# Mutating a nanobody against a CHC2 zinc finger protein

The target was a CHC2 zinc finger domain-containing protein from an unclassified Faecalibacterium, possibly represented here by a single domain.

Target sequence: MSLYQKIKSAITVRQVGEMYGMEPDRHGMVCCPFHSDSDPSMKLNDTYYYCFGCGANGDAIDLTAKLFDLNPRQAAEKLASDFGLDPDKPPANAIALPPPSAA

Starting nanobody sequence: QVQLVETGGGLVQAGGSLRLSCATSGFIDNALGMGWYRQAPGKERELVASIIDGGRTFYADSVKGRFTISRDNAKNTISLEMNSLKPDDTAVYYCNIVLFGPELKMNWGQGTQVTVSS

Backbone model:
């Protein structure tokens, strides 16, 4: 199982947003960090995000890459580090990671 | 399967107005949102306006105050009223629907050309 597959099986896009300081509302919407936004316009789902204000979208790795200006490999390595994934061990049952640290 | 058909494009002078319409065929009960994109020659397709469930709307900065998106659920249409048109608004305009699901899915129309002459 690749590092990319480990990330996609273990981490939701909503969890990524919360890890990096976003506060989704009850509908999973946040203010988009990629354009000026006075209202929540970006939907964070389990497997993807989509911004109705600017059209930015992608998976957990894409969101991290865009937030930190990283290529996909760097973004995946950052996610593994920040979420405590061991890139050399597969998850036993794709069990959810511990809750993100309070920011 | 939802089909989208755009109408209302054409040639207009700068400062003019157009109203685009998008008819949807088929039942839409799982739309996350609907919108208009545009693509000028040699450029990437860009989001222009969106309307989501509950009626909230979003606009690209380049069109705020000039364009208005609206939705008519009884007629299964969305519209884009475009005022104060500029040559930079010249593009093919596409209607789209973003669907709920385990993966991001977007249905697209074939597009309608808008040409704004100076």
């Amino acid at each position: 199982m690749s590092l990319y597959q480990k990330i996609k099986s273990a981490i939701t896009v909503r969890q990524v947003g919360e890890m990096y300081g976003m506060e989704p509302d009850r509908h999973g919407m946040v203010c988009c960090p990629f354009h000026s936004d006075s209202d929540p316009s970006m939907k964070l789902n389990d497997t993807y995000y989509y911004c109705f204000g600017c059209g930015a979208n992608g998976d957990a790795i894409d969101l991290t890459a865009k937030l930190f200006d990283l290529n996909p490999r760097q973004a995946a390595e950052k996610l593994a580090s920040d979420f405590g994934l061991d890139p050399d061990k597969p998850p036993a049952n794709a069990i959810a990671l511990p809750p993100p640290s309070a920011a | 399967q939802v089909q989208l058909v755009e109408t209302g494009g054409g040639l207009v002078q700068a400062g003019g107005s157009l109203r685009l319409s998008c008819a949807t065929s088929g039942f839409i009960d799982n739309a996350l949102g609907m919108g208009w994109y545009r693509q000028a020659p040699g450029k990437e397709r860009e989001l222009v306006a969106s309307i989501i469930d509950g009626g909230r709307t979003f606009y690209a900065d380049s069109v705020k105050g000039r364009f208005t998106i609206s939705r008519d659920n009884a007629k299964n249409t969305i519209s884009l009223e475009m005022n104060s048109l500029k040559p930079d608004d010249t593009a093919v305009y596409y209607c789209n629907i973003v669907l709920f699901g385990p993966e991001l899915k977007m249905n697209w129309g074939q597009g309608t050309q808008v040409t704004v002459s100076s």

Residues are numbered sequentially along each chain, without an antibody numbering scheme. All structures and binding outcomes are computational predictions, not measurements, and would have to be confirmed by experiment.

The site included target strands bearing Ser41, Lys43, Tyr50 and Asn57, and loops bearing Asp39, Pro40, Tyr48 and Phe52. The binder initially surrounded target Phe52 with framework Leu47 and with Ser50, Ile52 and Phe58 of CDR2, its second binding loop. Framework Tyr37 hydrogen-bonded to target Tyr50, against which CDR3 also packed.

Each trial mutated the binder and was compared with its parent, the best design so far. Mutations were discarded unless they improved on it.

## Trial 1: glycine in place of Ser50, threonine in place of Pro102

Ser50 in CDR2 lay against target Phe52 and hydrogen-bonded to its backbone, while Pro102 in CDR3 made a backbone hydrogen bond to target Thr47. The pair of mutations was strongly disfavored by the calculation. No reliable complex emerged, perhaps because glycine lacks the bonding hydroxyl or because threonine loosened the loop.

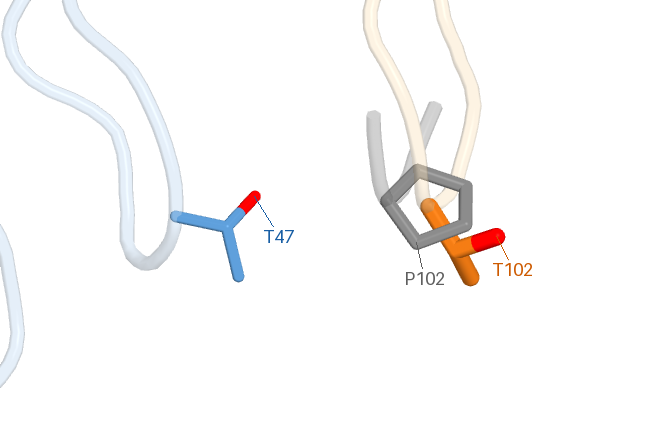
Threonine in place of Pro102 near target Thr47, with the variant overlaid on the earlier pose (in close-ups, old side chains are gray, new ones orange and target residues blue). Only one of the repeated predictions is pictured each time, with dashes for its possible hydrogen bonds; the discussion ignores those that don't recur across predictions.

## Trial 2: glycine in place of Leu99, isoleucine in place of Leu104

Within CDR3, Leu99 grazed target Tyr48, whereas Leu104 rested on target Tyr48, Tyr50 and Asn57. Predicted binding was reduced. Gly99 gained a backbone hydrogen bond to Tyr48, but Ile104 found no lasting contact. Isoleucine branches closer to the backbone than leucine and may have fitted the aromatic surface less well.

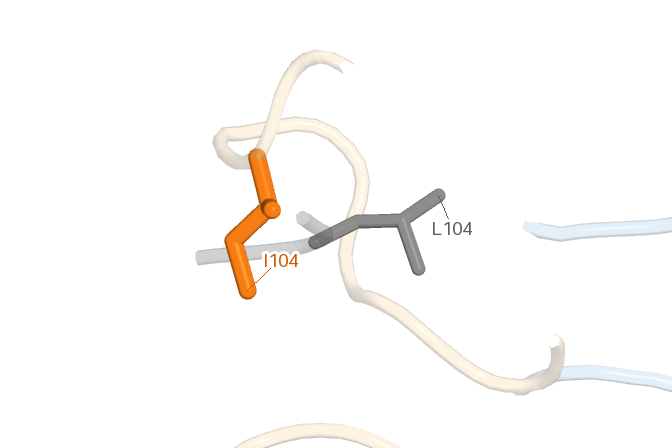
Isoleucine in place of Leu104, with the old binder overlaid on the new pose and no target residue near enough to draw.

## Trial 3: serine in place of both Phe58 and Pro102

The ring of Phe58 covered target Pro40, Ser41, Phe52 and Gly53, and Pro102 bonded through its backbone to target Thr47. These mutations were predicted to be very harmful, and the binder's placement became uncertain. A small polar serine probably could not replace so broad a packing surface, although the loss of proline may also have mattered.

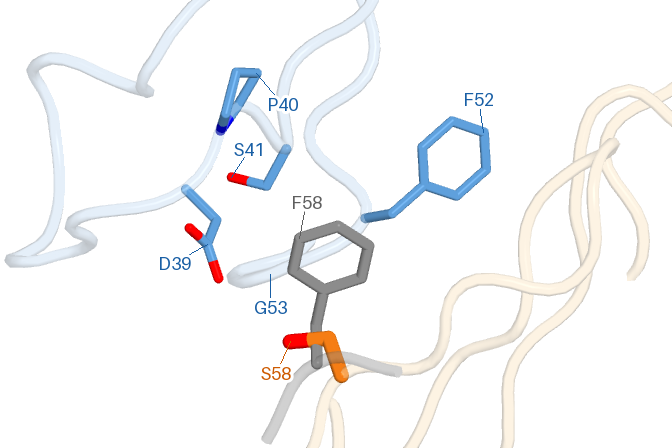
Serine in place of Phe58, with target Asp39, Pro40, Ser41, Phe52 and Gly53.

## Trial 4: phenylalanine in place of Asp29, glutamate in place of Leu32, valine in place of Phe58

In CDR1, Asp29 had no stable contact, and Leu32 brushed target Lys43, Tyr48 and Phe52. Phe58 spanned the patch from target Pro40 to Phe52. The calculation strongly disfavored the combination and gave no dependable pose. Valine is hydrophobic but may have been too short for that patch; the CDR1 effects could not be separated.

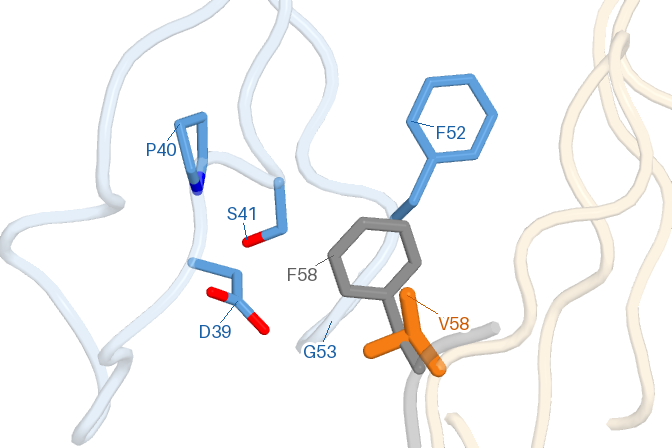
Valine in place of Phe58, beside target Pro40, Ser41 and Phe52.

## Trial 5: glutamate in place of Ser50, arginine in place of Tyr59, leucine in place of Gly101

Ser50 bonded to the backbone of target Phe52, while Tyr59 in CDR2 and Gly101 in CDR3 only skimmed target Gly53 and Tyr48, respectively. Predicted binding was greatly reduced, with no trustworthy arrangement of the chains. As with glycine earlier, losing serine's compact hydroxyl was a plausible cause, and glutamate would also have brought charge against an aromatic ring.

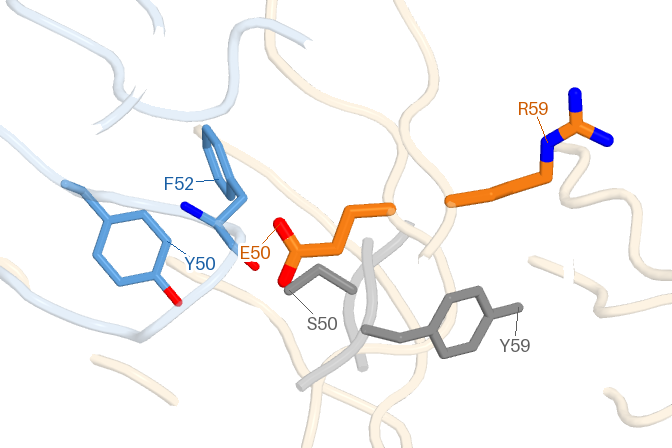
Glutamate in place of Ser50 and arginine in place of Tyr59, with target Tyr50 and Phe52.

## Trial 6: tyrosine in place of Phe58, valine in place of Gly101

Phe58 lay across target Pro40, Ser41, Phe52 and Gly53, and Gly101 sat at the edge of target Tyr48. The variant was heavily disfavored by the calculation. Tyrosine adds only a hydroxyl, while valine restricts the backbone, but without a credible pose neither could be blamed.

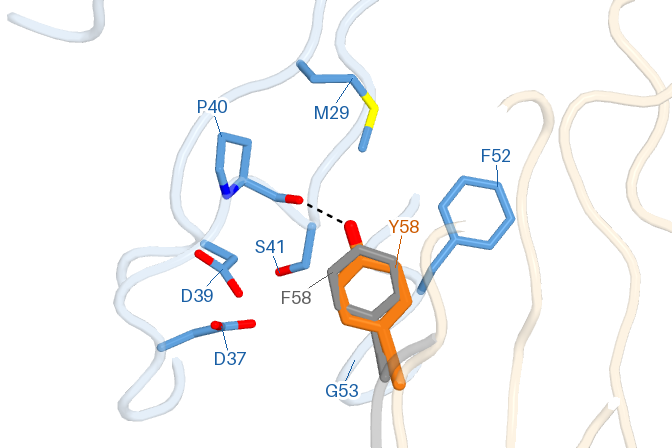
Tyrosine in place of Phe58, among target residues including Met29, Pro40 and Phe52.

## Trial 7: tyrosine in place of Phe58, threonine in place of Val98

Both original residues touched target Phe52, and Val98 in CDR3 also contacted target Tyr50. Together the mutations were predicted to be very harmful, leaving the complex unresolved. Each added a hydroxyl beside an aromatic surface, where shedding water may have been costly.

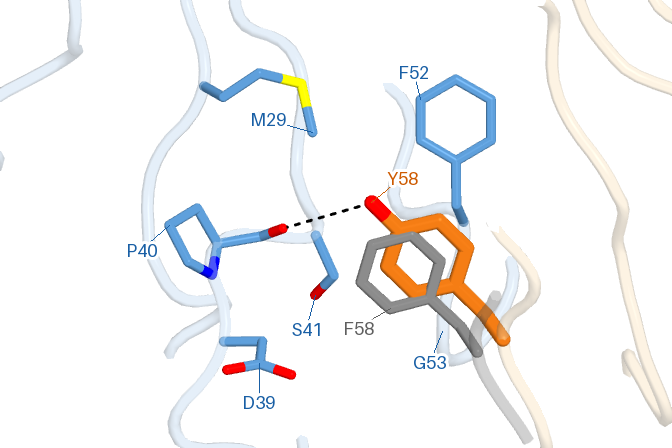
Tyrosine in place of Phe58, facing target Pro40, Ser41, Phe52 and Gly53.

## Trial 8: tyrosine in place of Leu32, leucine in place of Phe100, aspartate in place of Gly101

All three original residues lightly touched target Tyr48, with Leu32 also near target Lys43 and Phe52. Predicted binding was reduced. Tyr32 settled on Phe52, Leu100 met Lys43, and Asp101 grazed target Asn45 and Tyr48. Binder Phe58 lost target Pro40, suggesting that the new packing came at the expense of CDR2.

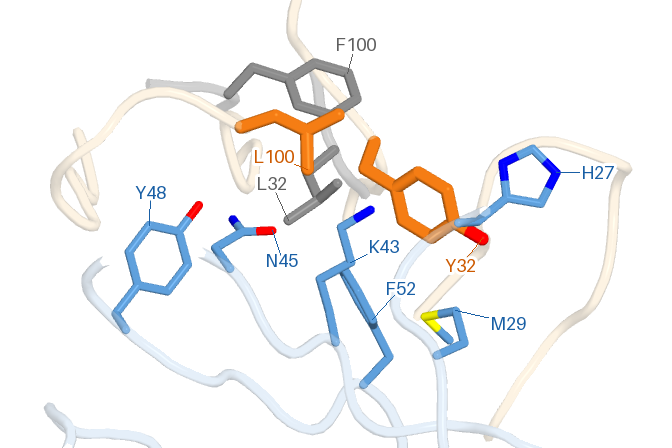
Tyrosine in place of Leu32 and leucine in place of Phe100, near target Lys43, Tyr48 and Phe52.

## Trial 9: phenylalanine in place of Leu99, methionine in place of Phe100

These CDR3 neighbors each made only marginal contact with target Tyr48. The calculation favored the pair, which was carried forward in the new best design so far. Phe99 still only grazed Tyr48 and Met100 had no persistent partner, so their contacts did not explain the gain.

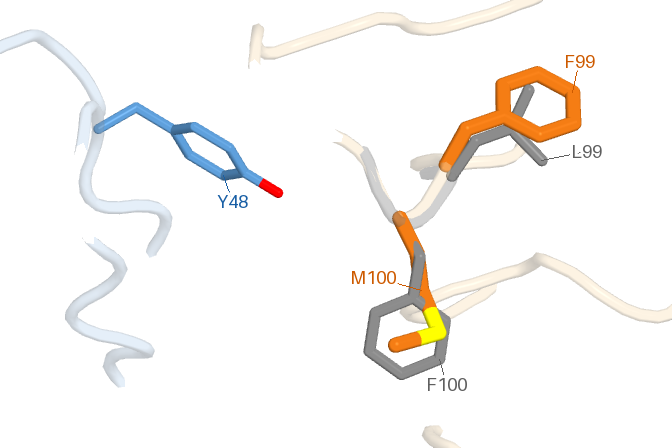
Phenylalanine in place of Leu99 and methionine in place of Phe100, beside target Tyr48.

## Trial 10: valine in place of Ile52, leucine in place of Phe58, lysine in place of Phe99

Binder Ile52 and Phe58 both pressed on target Phe52, with Phe58 extending to target Pro40 and Ser41. Phe99 brushed target Tyr48. Predicted binding was sharply reduced, and no convincing pose was found. Shrinking two side chains around the same ring may have left it poorly enclosed; the lysine's role was unknown.

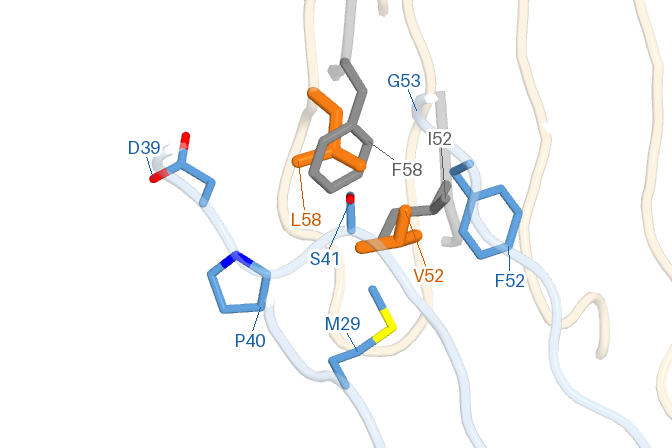
Leucine in place of Phe58 and valine in place of Ile52, with target Pro40, Ser41 and Phe52.

## Trial 11: isoleucine in place of Leu32, valine in place of Ile52, lysine in place of Arg56

Leu32 by now rested on target Lys43, Tyr48 and Phe52. In CDR2, Ile52 touched Phe52 and Arg56 hydrogen-bonded to the backbone of target Pro40. These conservative mutations were predicted to be harmful. Ile32 and Val52 contacted only Phe52, and Lys56 exchanged the backbone bond for a salt bridge with target Asp39. Binder Met106 gained target Tyr50, but Val98 lost Phe52. The new interactions apparently did not repay those lost.

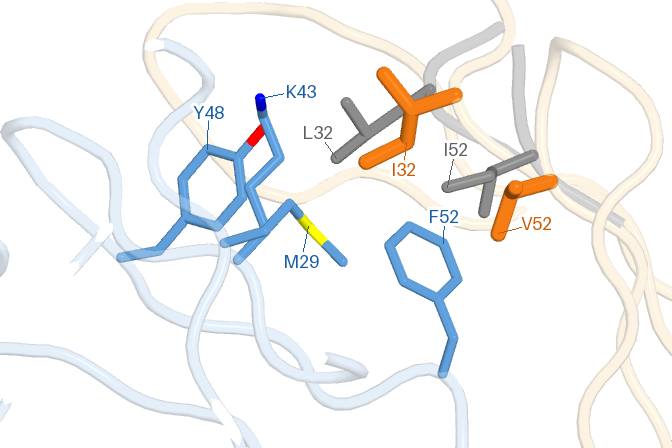
Isoleucine in place of Leu32 and valine in place of Ile52, with target Met29, Lys43, Tyr48 and Phe52.

## Trial 12: serine in place of Phe58, tyrosine in place of Glu103

Phe58 covered target Pro40, Ser41 and Phe52, while Glu103 in CDR3 skirted target Thr47 and Tyr48. The calculation strongly disfavored the pair and could not place the binder reliably. Serine at position 58 had now fared badly with two different partners, which pointed toward the missing ring.

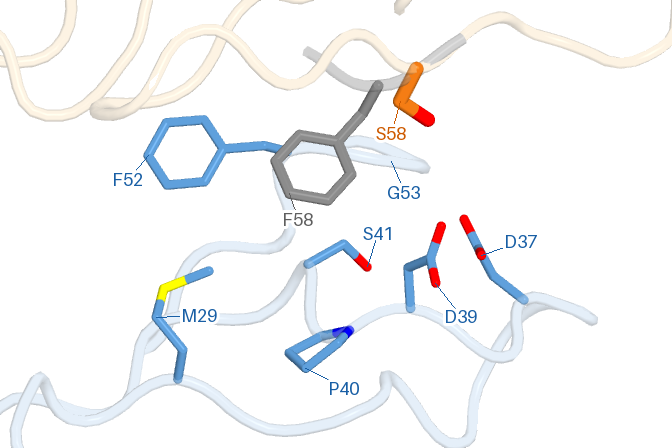
Serine in place of Phe58, opposite target Pro40, Ser41 and Phe52.

## Trial 13: aspartate in place of Leu32, glutamate in place of Asp53, tyrosine in place of Gly54

Leu32 contacted target Lys43, Tyr48 and Phe52, whereas binder Asp53 and Gly54 in CDR2 had no regular partners. Predicted binding was improved, and all three mutations were retained. Asp32 only brushed Phe52, and neither Glu53 nor Tyr54 engaged the target steadily. Binder Met100, however, now packed against target Lys43, Tyr48 and Tyr50. Removing leucine may have made room for the flexible methionine.

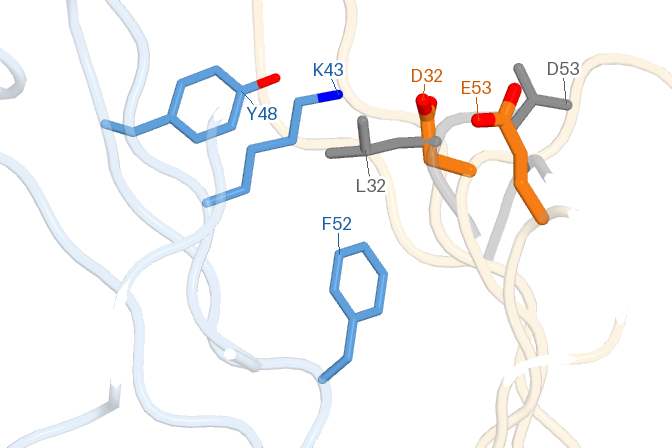
Aspartate in place of Leu32 and glutamate in place of Asp53, with target Lys43, Tyr48 and Phe52.

## Trial 14: lysine in place of Gly33, serine in place of Glu103

Gly33 in CDR1 made glancing contact with target Phe52, as did Glu103 with target Tyr48. The mutations were predicted to be very harmful. Ser103 remained peripheral, while Lys33 reached Phe52 and hydrogen-bonded to target Tyr50. Binder Leu47 lost Phe52, so the added bulk may have disturbed the framework's fit.

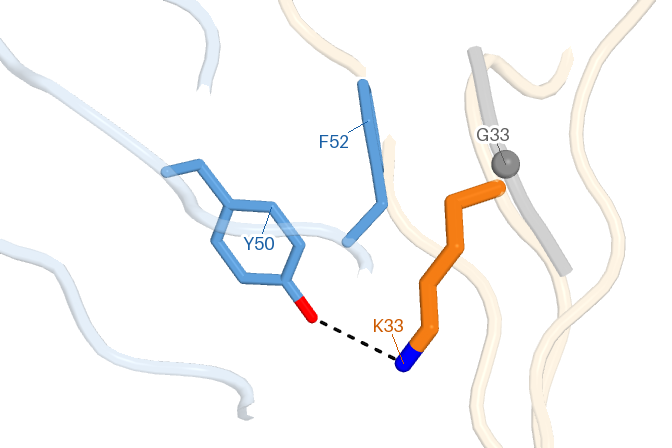
Lysine in place of Gly33, against target Tyr50 and Phe52.

## Trial 15: threonine in place of Arg56, leucine in place of Phe58

Arg56 bonded to the backbone of target Pro40, and Phe58 lay over target Pro40, Ser41, Phe52 and Gly53. Predicted binding was greatly reduced. Thr56 lost steady contact and Leu58 kept only Ser41. Although binder Glu53 gained a salt bridge with target Lys43, framework Tyr37 lost its bond to target Tyr50, and Leu47 left target Phe52 and Cys54. The shorter side chains seemed to unseat the wider interface.

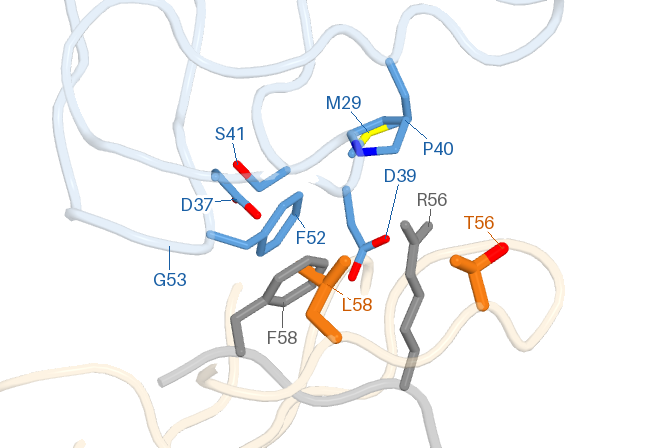
Leucine in place of Phe58 and threonine in place of Arg56, near target Asp39, Pro40, Ser41 and Phe52.

## Trial 16: threonine in place of Ile28, glutamate in place of Gly101

Ile28 in CDR1 had no consistent contact, while Gly101 by this stage made a backbone hydrogen bond to target Tyr48. The pair was predicted to be helpful and was carried forward.

Thr28 remained uninvolved, and Glu101 merely grazed target Asn45. Elsewhere, binder Asp32 and Arg56 formed salt bridges with target Lys43 and Asp39, respectively, and Met100 made a backbone hydrogen bond to Asn45. These polar gains may have outweighed the lost Tyr48 bond and the packing lost by binder Phe58, Met100 and Leu104 on target Gly53, Phe52 and Tyr50, respectively.

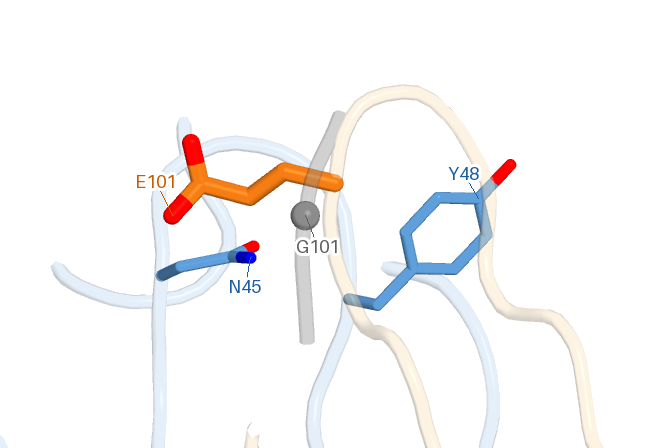
Glutamate in place of Gly101, with target Asn45 and Tyr48.

## Trial 17: phenylalanine in place of Gly33, glycine in place of Phe58, methionine in place of Glu103

Gly33 brushed target Phe52, Phe58 covered target Pro40, Ser41 and Phe52, and Glu103 now hydrogen-bonded to target Tyr48. The combination was strongly disfavored by the calculation. Phe33 reached Phe52 and binder Glu53 paired with target Lys43, but Gly58 made no lasting contact and Met103 only skimmed Tyr48. Binder Leu47 also left target Gly53, Cys54 and Gly55. A ring added in CDR1 apparently could not replace the one removed from CDR2.

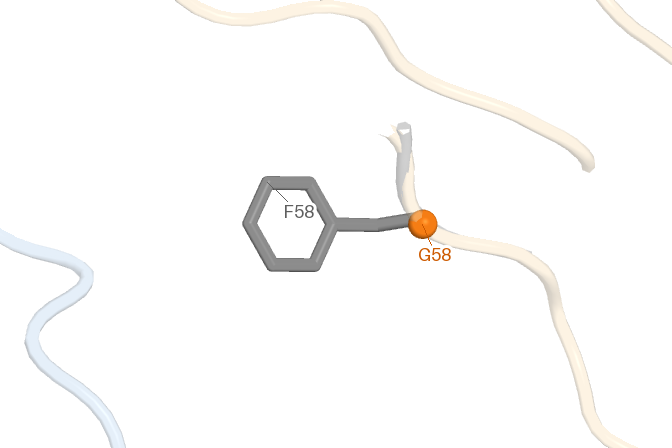
Glycine in place of Phe58, with the old binder overlaid on the new pose and no target residue within drawing range.

## Trial 18: tyrosine in place of Phe58, glycine in place of Leu104

Phe58 rested on target Pro40, Ser41 and Phe52, and Leu104 on target Tyr48 and Asn57. Predicted binding was much reduced. Tyr58 preserved the ring's contacts, added target Gly53 and hydrogen-bonded to the Pro40 backbone, but binder Arg56 lost its own bond there. Gly104 only grazed target Thr47 and Tyr48. Gains by binder Val98, Met100 and Pro102 did not compensate. The hydroxyl may simply have displaced arginine's bond, while glycine gave up useful packing.

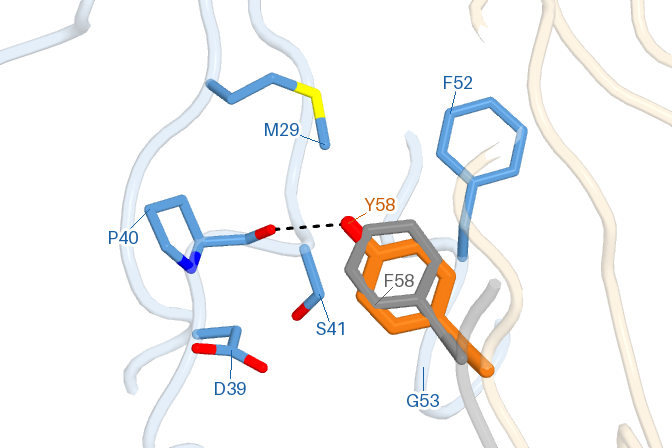
Tyrosine in place of Phe58, alongside target Asp39, Pro40, Ser41 and Phe52.

## The resulting design and the target's preferences

The best design overall came from trial 16 and combined Thr28, Asp32, Glu53, Tyr54, Phe99, Met100 and Glu101. Its interface was modelled with confidence, and its predicted binding was greatly improved over the starting design.

Final nanobody sequence: QVQLVETGGGLVQAGGSLRLSCATSGFTDNADGMGWYRQAPGKERELVASIIEYGRTFYADSVKGRFTISRDNAKNTISLEMNSLKPDDTAVYYCNIVFMEPELKMNWGQGTQVTVSS

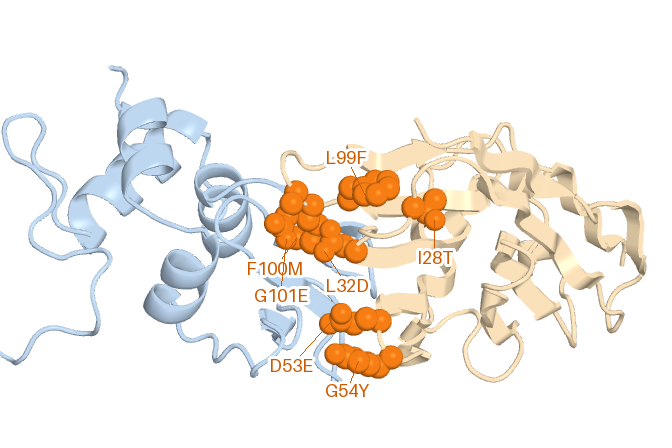
The whole final complex, with the target pale blue, the binder pale orange and side chains that differ from the start as orange spheres.

The predictions favored enclosing target Phe52 with hydrophobic binder residues Leu47, Ile52 and Phe58, together with the small hydrogen-bonding Ser50. Target Tyr48 and Tyr50 were best served by nonpolar packing from binder Val98, Met100, Leu104 and Met106, with hydrogen bonds from Tyr37 and Glu103. Around this core, the favored design paired binder Asp32 with target Lys43, used Arg56 to reach both target Asp39 and the Pro40 backbone, and rested Tyr54 on target His27.

Because mutations always came in groups, no single effect was isolated. The predictions nevertheless argued most consistently against replacing binder Phe58, even with tyrosine. They also disfavored variants that replaced Ser50 or Leu104, shortened Ile52 or Arg56, or added bulk at Gly33. The calculations instead favored leaving those residues in place and adjusting the loop positions around them.